# Substitutions in a helical minibinder against an Erysipelothrix CBS domain protein

The target was a CBS domain protein from Erysipelothrix, or possibly one domain of it. Its binding site combined a run of loop and short helix near the N-terminus with neighbouring loops and the C-terminal helix.

Target sequence: MTTLNNINSKHLNEAPYTSIAFLLKPKGLIGYITNTASVRQALEKMRFHGYTAMPVITEDGQFYGTINEGDFLWYLIHEQITDMKDVEEVYLKDIMRHSWNPPVTIDVDLTYVLERILDQNFVPVVDDRNKFMGIITRKSVLMYYQDMNR

The binder was a 64-residue miniprotein of three helices.

Starting sequence: SLEKAKELMAEIQNLGWSAPKNGTSEERYKKYHKLLIKVLRKIDYLTEEEAIEAFKEVIDLLKQ

Computed backbone of the complex, before any changes:
């Protein structure tokens, strides 16, 4: 029996008011980038952080989407780009898919986040105006439940 | 520094994770949640030093 299959049961109900804000990796402490950034800038930032996927926001701080390495790879192959100079004028807003990693609001119940991390390594978190607040990673959730089971 | 801010956030997470099982009332826990959210919404407008001080304030309240 896996720990994740049992997570949304009694352990949460013994403390039913647990806030997902305490699982958040805040915006200011993680790597993210604006949708006006070039493909080259995004690739360099992902490499610096060791990310396979990264949050993208608008210049006014709204969540725009998540980009992954596959999005870059397929764009470069499709356009037959071999020189990084050729992607300095290509921007994230021009290549992104939007719907594959939708955000949650900061007020959602933890059980909804648990369902999301089954499919995604992290879940983006927004406020009620779609302003990006940070991410919740699968690792952070697993570490939380590991501590609770001691 | 940025590393210090990360350390303080990790401490906030540990204290917040344990607060309900350590007997913190729901009303106080909601107060901590609202304070943390307020800090997180401002983080873009804070210097690293200001963020560190805001995180220390949250930690002080969580330890009451």
């Amino acid at each position: 029996m896996t720990t994740l299959n049992n997570i949304n049961s009694k352990h949460l109900n013994e403390a039913p008011y647990t806030s997902i804000a305490f699982l958040l990796k805040p915006k200011g402490l993680i790597g993210y980038i604006t949708n006006t950034a070039s493909v080259r800038q995004a690739l360099e930032k992902m490499r610096f952080h060791g990310y396979t996927a990264m949050p993208v926001i608008t210049e006014d701080g709204q969540f725009y989407g998540t980009i992954n390495e596959g999005d870059f790879l397929w764009y470069l192959i499709h356009e037959q780009i071999t020189d990084m100079k050729d992607v300095e004028e290509v921007y994230l807003k021009d290549i992104m898919r939007h719907s594959w990693n939708p955000p949650v609001t900061i007020d959602v119940d933890l059980t909804y986040v648990l369902e999301r991390i089954l499919d995604q390594n992290f879940v983006p978190v927004v406020d009620d105006r779609n302003k990006f607040m940070g991410i919740i990673t699968r690792k952070s959730v697993l570490m939380y439940y590991q501590d609770m089971n001691r | 520094s940025l590393e210090k801010a990360k350390e303080l956030m990790a401490e906030i997470q540990n204290l917040g994770w344990s607060a309900p099982k350590n007997g913190t009332s729901e009303e106080r826990y909601k107060k901590y949640h609202k304070l943390l959210i307020k800090v997180l919404r401002k983080i873009d407008y804070l210097t690293e030093e200001e963020a560190i001080e805001a995180f220390k304030e949250v930690i002080d309240l969580l330890k009451q």

All structures and outcomes here were computed rather than measured, with each effect resting on how a structure prediction model rated the interface.

At the start, the binder's first two helices made most of the contacts. Binder Ile12, Gln13, Trp17, Tyr29, Leu36 and Leu62 gathered around target Phe22, with target Tyr17 toward one end of the interface and target Leu29 toward the other. Each trial altered the best design so far, the incumbent, and was compared with it.

## Trial 1: R41M

R41M, in the binder's second helix, was predicted to weaken binding. Arg41 had formed a salt bridge with target Asp128, while the methionine variant could not be placed with confidence. Methionine keeps much of arginine's length but has no charge, so it probably made a poor partner for this acidic loop residue. The starting design remained the incumbent.

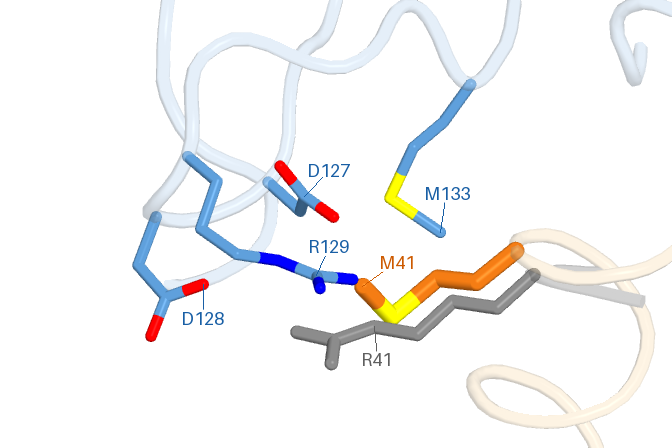
R41M laid onto the earlier design's pose, with the old side chain in gray, the new one in orange, and target Asp127, Asp128, Arg129 and Met133 in blue. Throughout, dashed lines are the polar contacts of just the one model drawn; only those that persist from model to model count as bonds in the text.

## Trial 2: I12W

I12W, in the first helix, was also predicted to weaken binding and was dropped. Binder Ile12 had rested against target Phe22, and with tryptophan no reliable binding mode emerged. Since several binder side chains already shared that phenylalanine, there may have been too little room for an indole ring.

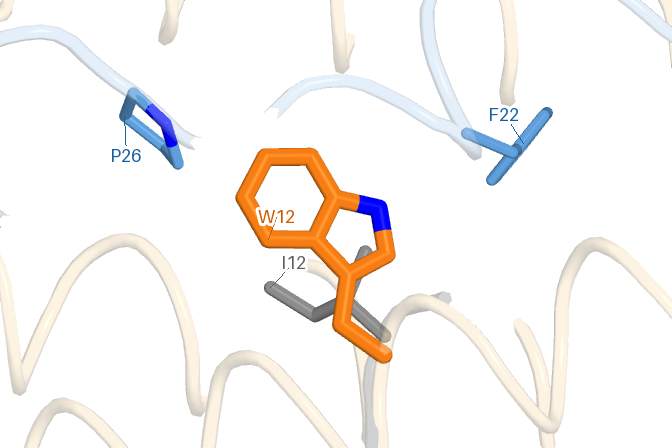
I12W beside target Phe22 and Pro26.

## Trial 3: Q13L and G16I

Together, Q13L and G16I in the first helix weakened predicted binding, and neither was kept. Binder Gln13 had lain against target Phe22 and hydrogen bonded to the backbone of target Leu24, while binder Gly16 just grazed Phe22. The variant's placement was uncertain. Leucine cannot make that side-chain hydrogen bond, and isoleucine adds bulk close to the ring, so either substitution could have been responsible.

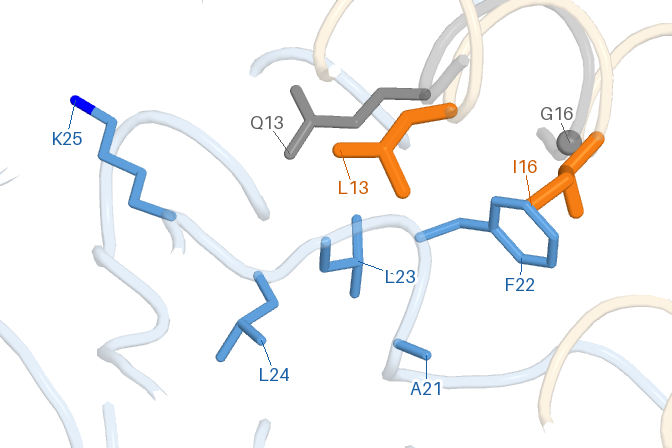
Q13L and G16I laid onto the earlier design's pose, with target Ala21 through Lys25.

## Trial 4: Y29N and F55W

Pairing Y29N in the second helix with F55W in the third was predicted to weaken binding, so the incumbent stood. Binder Tyr29 had stretched across target Tyr17, Thr18, Ser19 and Phe22, hydrogen bonding to the Ser19 backbone. Binder Phe55 had made no consistent target contact. The variant gave no dependable complex. Asparagine seems too short to cover the tyrosine's surface, although the tryptophan might also have disturbed the binder's own packing.

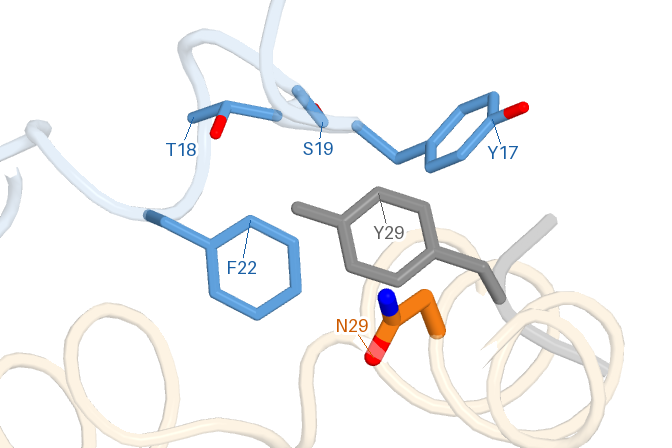
Y29N with target Tyr17, Thr18, Ser19 and Phe22.

## Trial 5: H33E

H33E, in the second helix, was predicted to strengthen binding, and this variant became the incumbent. Like the histidine before it, binder Glu33 touched target Ser19 and hydrogen bonded to it. Nearby, binder Ile37 lost contact with target Met133. A carboxylate may accept a hydrogen bond from serine more favorably, but the contacts alone did not explain the gain.

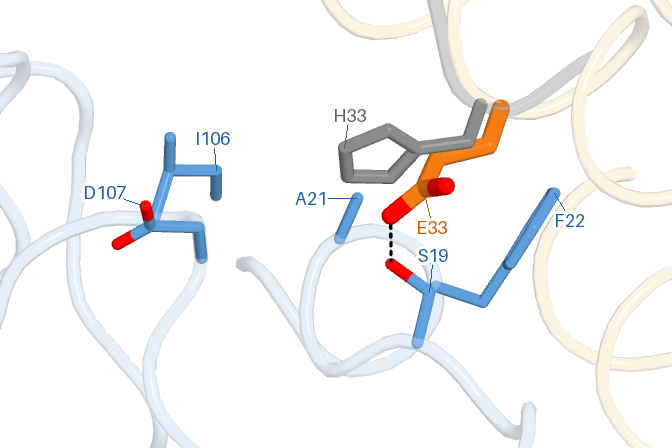
H33E with target Ser19, Ala21, Phe22, Ile106 and Asp107.

## Trial 6: L2V

L2V, at the start of the first helix, left predicted binding essentially unchanged and was not adopted. Binder Leu2 had reached target Leu29, whereas the shorter valine found no regular partner. That peripheral hydrophobic contact apparently contributed little.

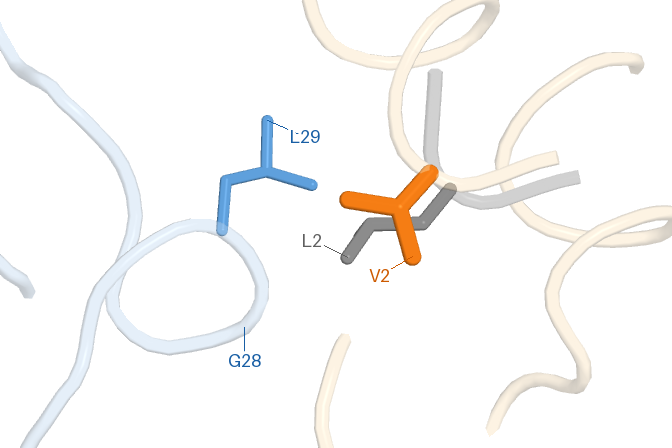
L2V near target Gly28 and Leu29.

## Trial 7: L36G

L36G, in the second helix, was predicted to weaken binding greatly and was discarded. Binder Leu36 had sat against target Ala21 and Phe22, and without it the binder had no well-defined position on the target. Glycine probably left a hole in this hydrophobic patch, and its flexibility may also have destabilized the helix.

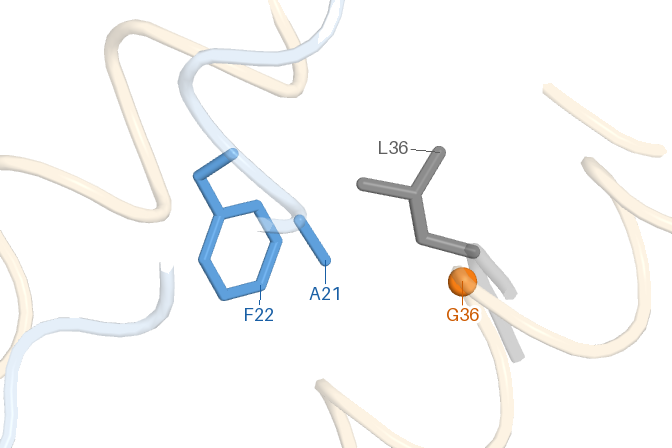
L36G opposite target Ala21 and Phe22.

## Trial 8: I12M and G16F

The first-helix pair I12M and G16F weakened binding in the prediction, leaving the incumbent in place. Binder Ile12 had pressed on target Phe22 and binder Gly16 had only brushed it; the new side chains could not be located reliably. As in trials 2 and 3, crowding around the ring was a plausible cause, though the flexible methionine and the bulky phenylalanine were not tested separately.

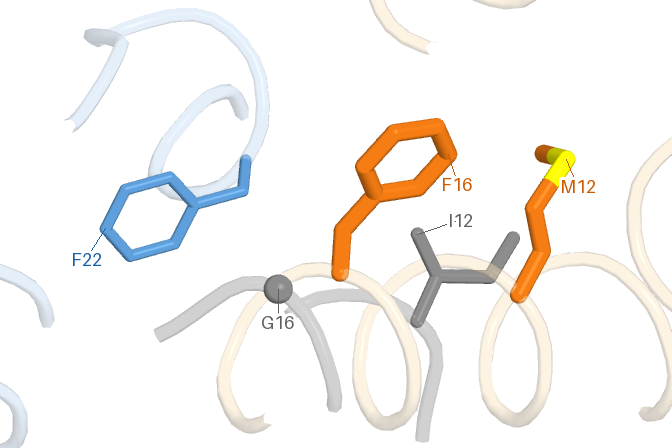
G16F and I12M around target Phe22.

## Trial 9: P20V

P20V, near the end of the first helix, was predicted to strengthen binding greatly and was carried forward alongside H33E. Binder Pro20 had leaned on target Tyr17, while valine made only glancing contact with target Tyr17 and Thr18. Elsewhere, binder Lys21 gained a salt bridge to target Asp147, and binder Trp17 stopped packing against target Phe22.

The valine's own contacts were too light to account for so large an effect. Proline lacks a backbone NH and constrains a helix, so replacing it may have let this end of the helix settle into a better position.

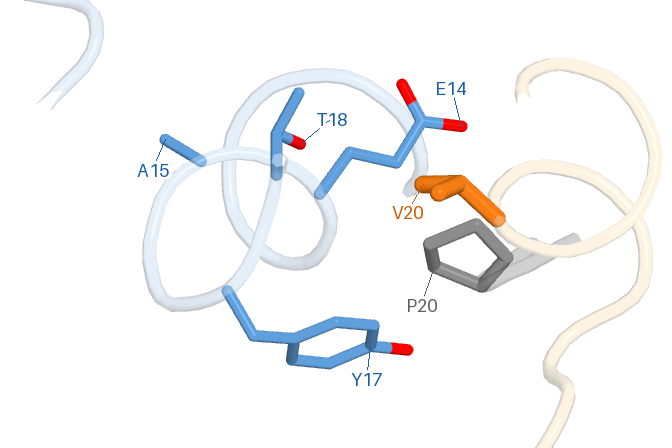
P20V with target Glu14, Ala15, Tyr17 and Thr18.

## Trial 10: L62I

With L62I, in the third helix, predicted binding stayed about the same, and the incumbent was retained. Binder Leu62 had packed against target Phe22, which isoleucine scarcely reached. The salt bridge from binder Lys21 to target Asp147 also disappeared, suggesting that it was not the main source of the gain from P20V.

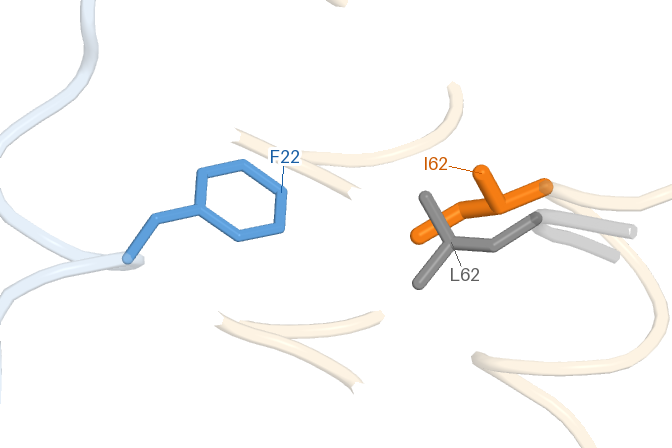
L62I beside target Phe22.

## Trial 11: L36I

L36I was predicted to weaken binding sharply and was rejected. Binder Leu36 had contacted both Ala21 and Phe22 on the target, but isoleucine kept only Phe22. The salt bridges from binder Lys21 to target Asp147 and from binder Arg41 to target Asp128 were lost too. Isoleucine is just as large as leucine but branches closer to the backbone, which may have shifted how the second helix sat. Taken with L36G, this pointed to a need for leucine's particular shape.

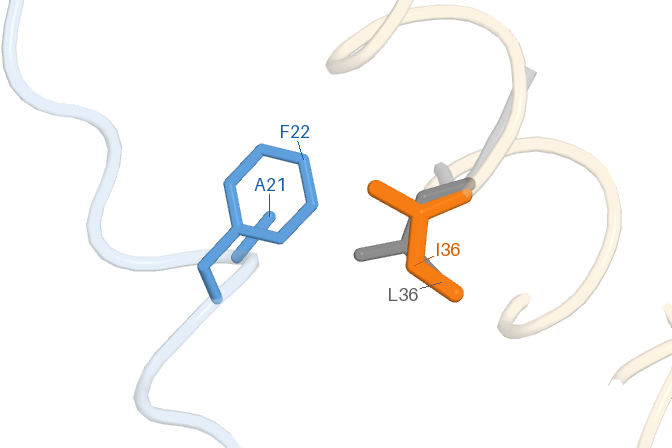
L36I with target Ala21 and Phe22.

## Trial 12: E26K and A51L

Combining E26K in the second helix with A51L in the third was predicted to strengthen binding, and both entered the incumbent. Binder Lys26 lay against target Tyr17, as the glutamate had. Binder Leu51 just reached target Leu29, where alanine had made no stable contact, and binder Val20 gained firmer contact with target Thr18. Lysine can pair favorably with an aromatic ring, and leucine adds hydrophobic surface, but the trial could not show which mattered.

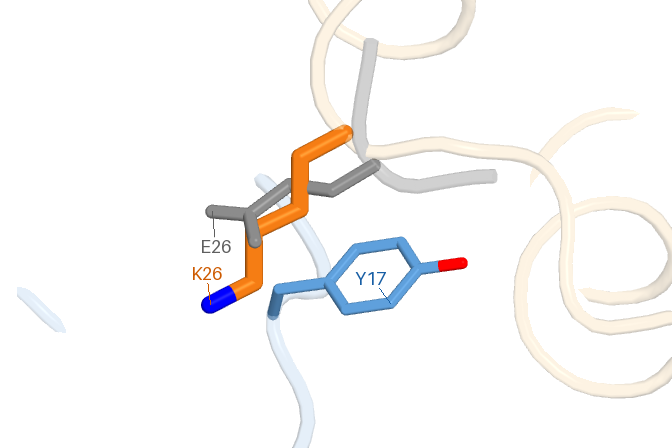
E26K next to target Tyr17.

## Trial 13: V20P

V20P restored the starting residue and was predicted to weaken binding greatly, so valine stayed. In the incumbent, binder Val20 contacted target Tyr17, Thr18 and Met148, while proline retained only Tyr17. Binder Trp17 returned to packing against target Phe22 and Leu23, and binder Leu40 lost target Leu24. This mirrored trial 9 and supported the idea that position 20 influenced how the first helix met the target.

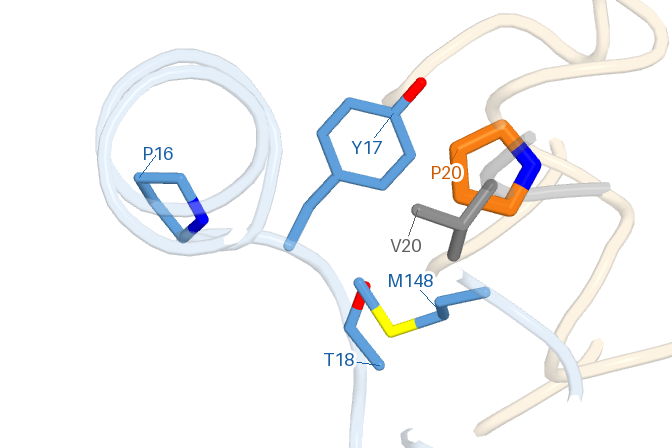
V20P with target Pro16, Tyr17, Thr18 and Met148.

## Trial 14: N14K

N14K, in the first helix, made no appreciable difference to predicted binding and was not kept. Neither asparagine nor lysine engaged the target consistently, although neighbouring binder Gln13 picked up a contact with target Leu23. The added charge presumably lay too far from the target to matter.

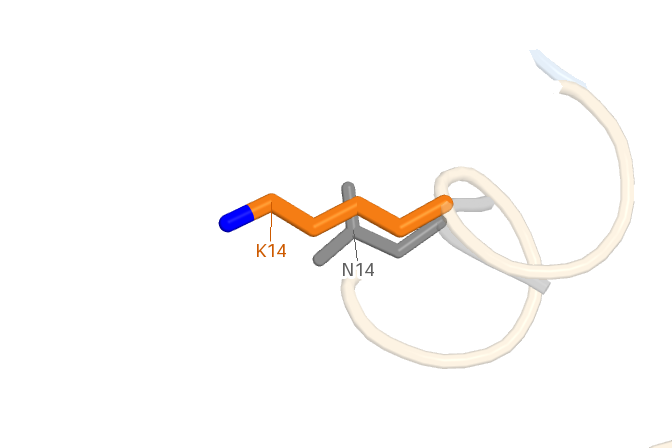
N14K, with no target residue close enough to be drawn.

## Trial 15: W17Q and K21F

W17Q and K21F, both in the first helix, were together predicted to weaken binding and were set aside. Binder Trp17 had hydrogen bonded to the backbone of target Phe22 and covered target Met143, Tyr144 and Asp147. Glutamine engaged only Tyr144, through packing and a hydrogen bond to its backbone. Binder Lys21 had held target Asp147 by a salt bridge and a hydrogen bond to its backbone, while touching target Met148. Phenylalanine lay against both residues but made neither polar interaction.

Binder Val20 also lost target Tyr17 and Thr18, and binder Met9 lost target Leu29. A new contact from binder Gln13 to target Leu23 and a hydrogen bond from binder Glu33 to target Tyr17 evidently did not compensate. The cost could have come from losing the indole, the charge or both.

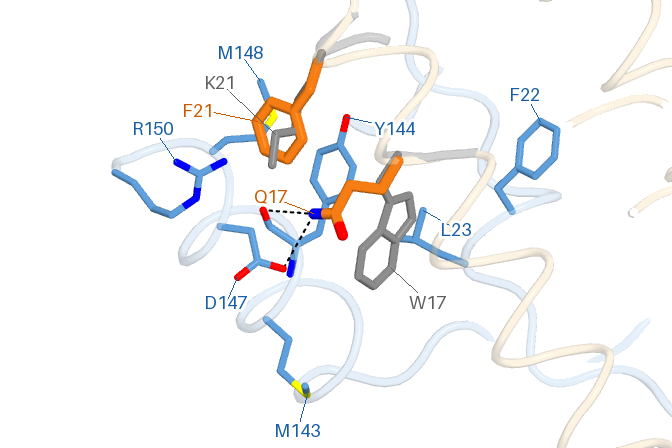
W17Q and K21F with target Phe22, Leu23, Met143, Tyr144, Asp147, Met148 and Arg150.

## Trial 16: L62I

L62I, now made in the incumbent carrying E26K and A51L, again left predicted binding about level and was not adopted. The binder leucine's contact with target Phe22 once more dwindled to a light touch. Agreement across the two backgrounds suggested that this edge of the hydrophobic cluster tolerated a looser fit.

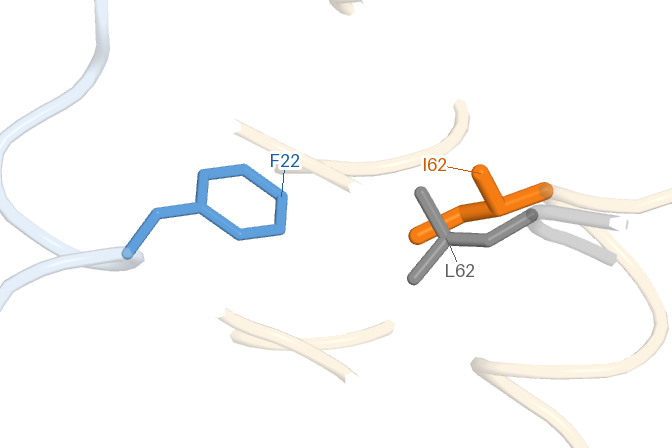
L62I and target Phe22.

## Trial 17: A5V

Predicted binding was little altered by A5V in the first helix, and the incumbent held. Binder Ala5 had only skimmed target Leu29. Valine made fuller contact, but binder Met9 lost its own contact with that leucine, so one hydrophobic interaction may simply have replaced another.

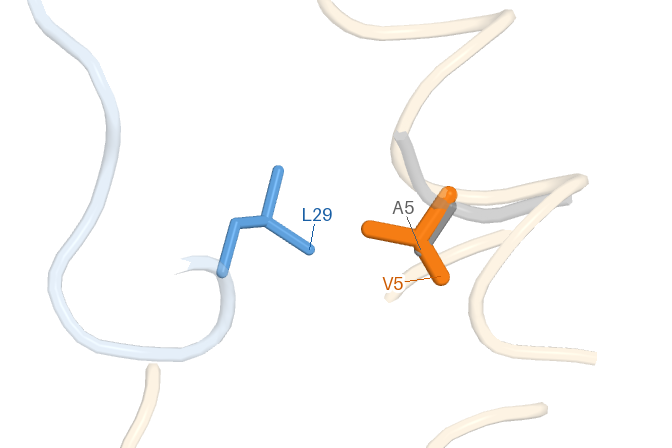
A5V beside target Leu29.

## The final design: P20V, E26K, H33E and A51L

The best design overall was the incumbent from trial 12, which was predicted to bind far more strongly than the starting design and had a confidently modelled interface.

Final sequence: SLEKAKELMAEIQNLGWSAVKNGTSKERYKKYEKLLIKVLRKIDYLTEEELIEAFKEVIDLLKQ

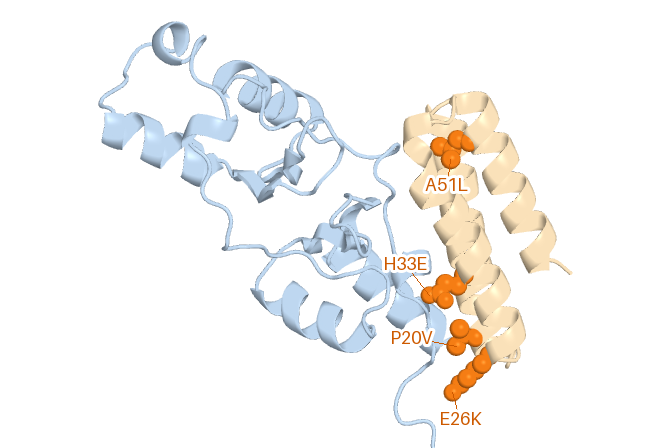
The whole final complex, with the target in pale blue, the binder in pale orange, and the side chains that differ from the start as orange spheres.

## What this target wanted from a binder

The predictions favored a closely fitted hydrophobic surface around target Ala21 and Phe22. Binder position 36 needed leucine, with both glycine and isoleucine doing far worse, and position 12 did better with isoleucine than with tryptophan. Gln13, which hydrogen bonded to the target backbone, and the small Gly16 also seemed worth keeping, though they were changed only in paired substitutions.

Beside target Tyr17 to Ser19, the clearest preference was for valine over proline at binder position 20, seen in both directions. Glutamate was favored over histidine at position 33, and arginine over methionine at position 41, where it finally paired with target Asp127 and Asp128. Paired trials gave more tentative support to the binder's broad aromatics Trp17 and Tyr29, to its Lys21 opposite target Asp147, and to its Lys26 and Leu51 in combination.

The substitutions tried at binder positions 2, 5, 14 and 62 mattered little. What the predictions argued against was extra bulk around target Phe22, a missing or differently branched side chain at binder position 36, proline at position 20, and loss of the positive charge facing target Asp128.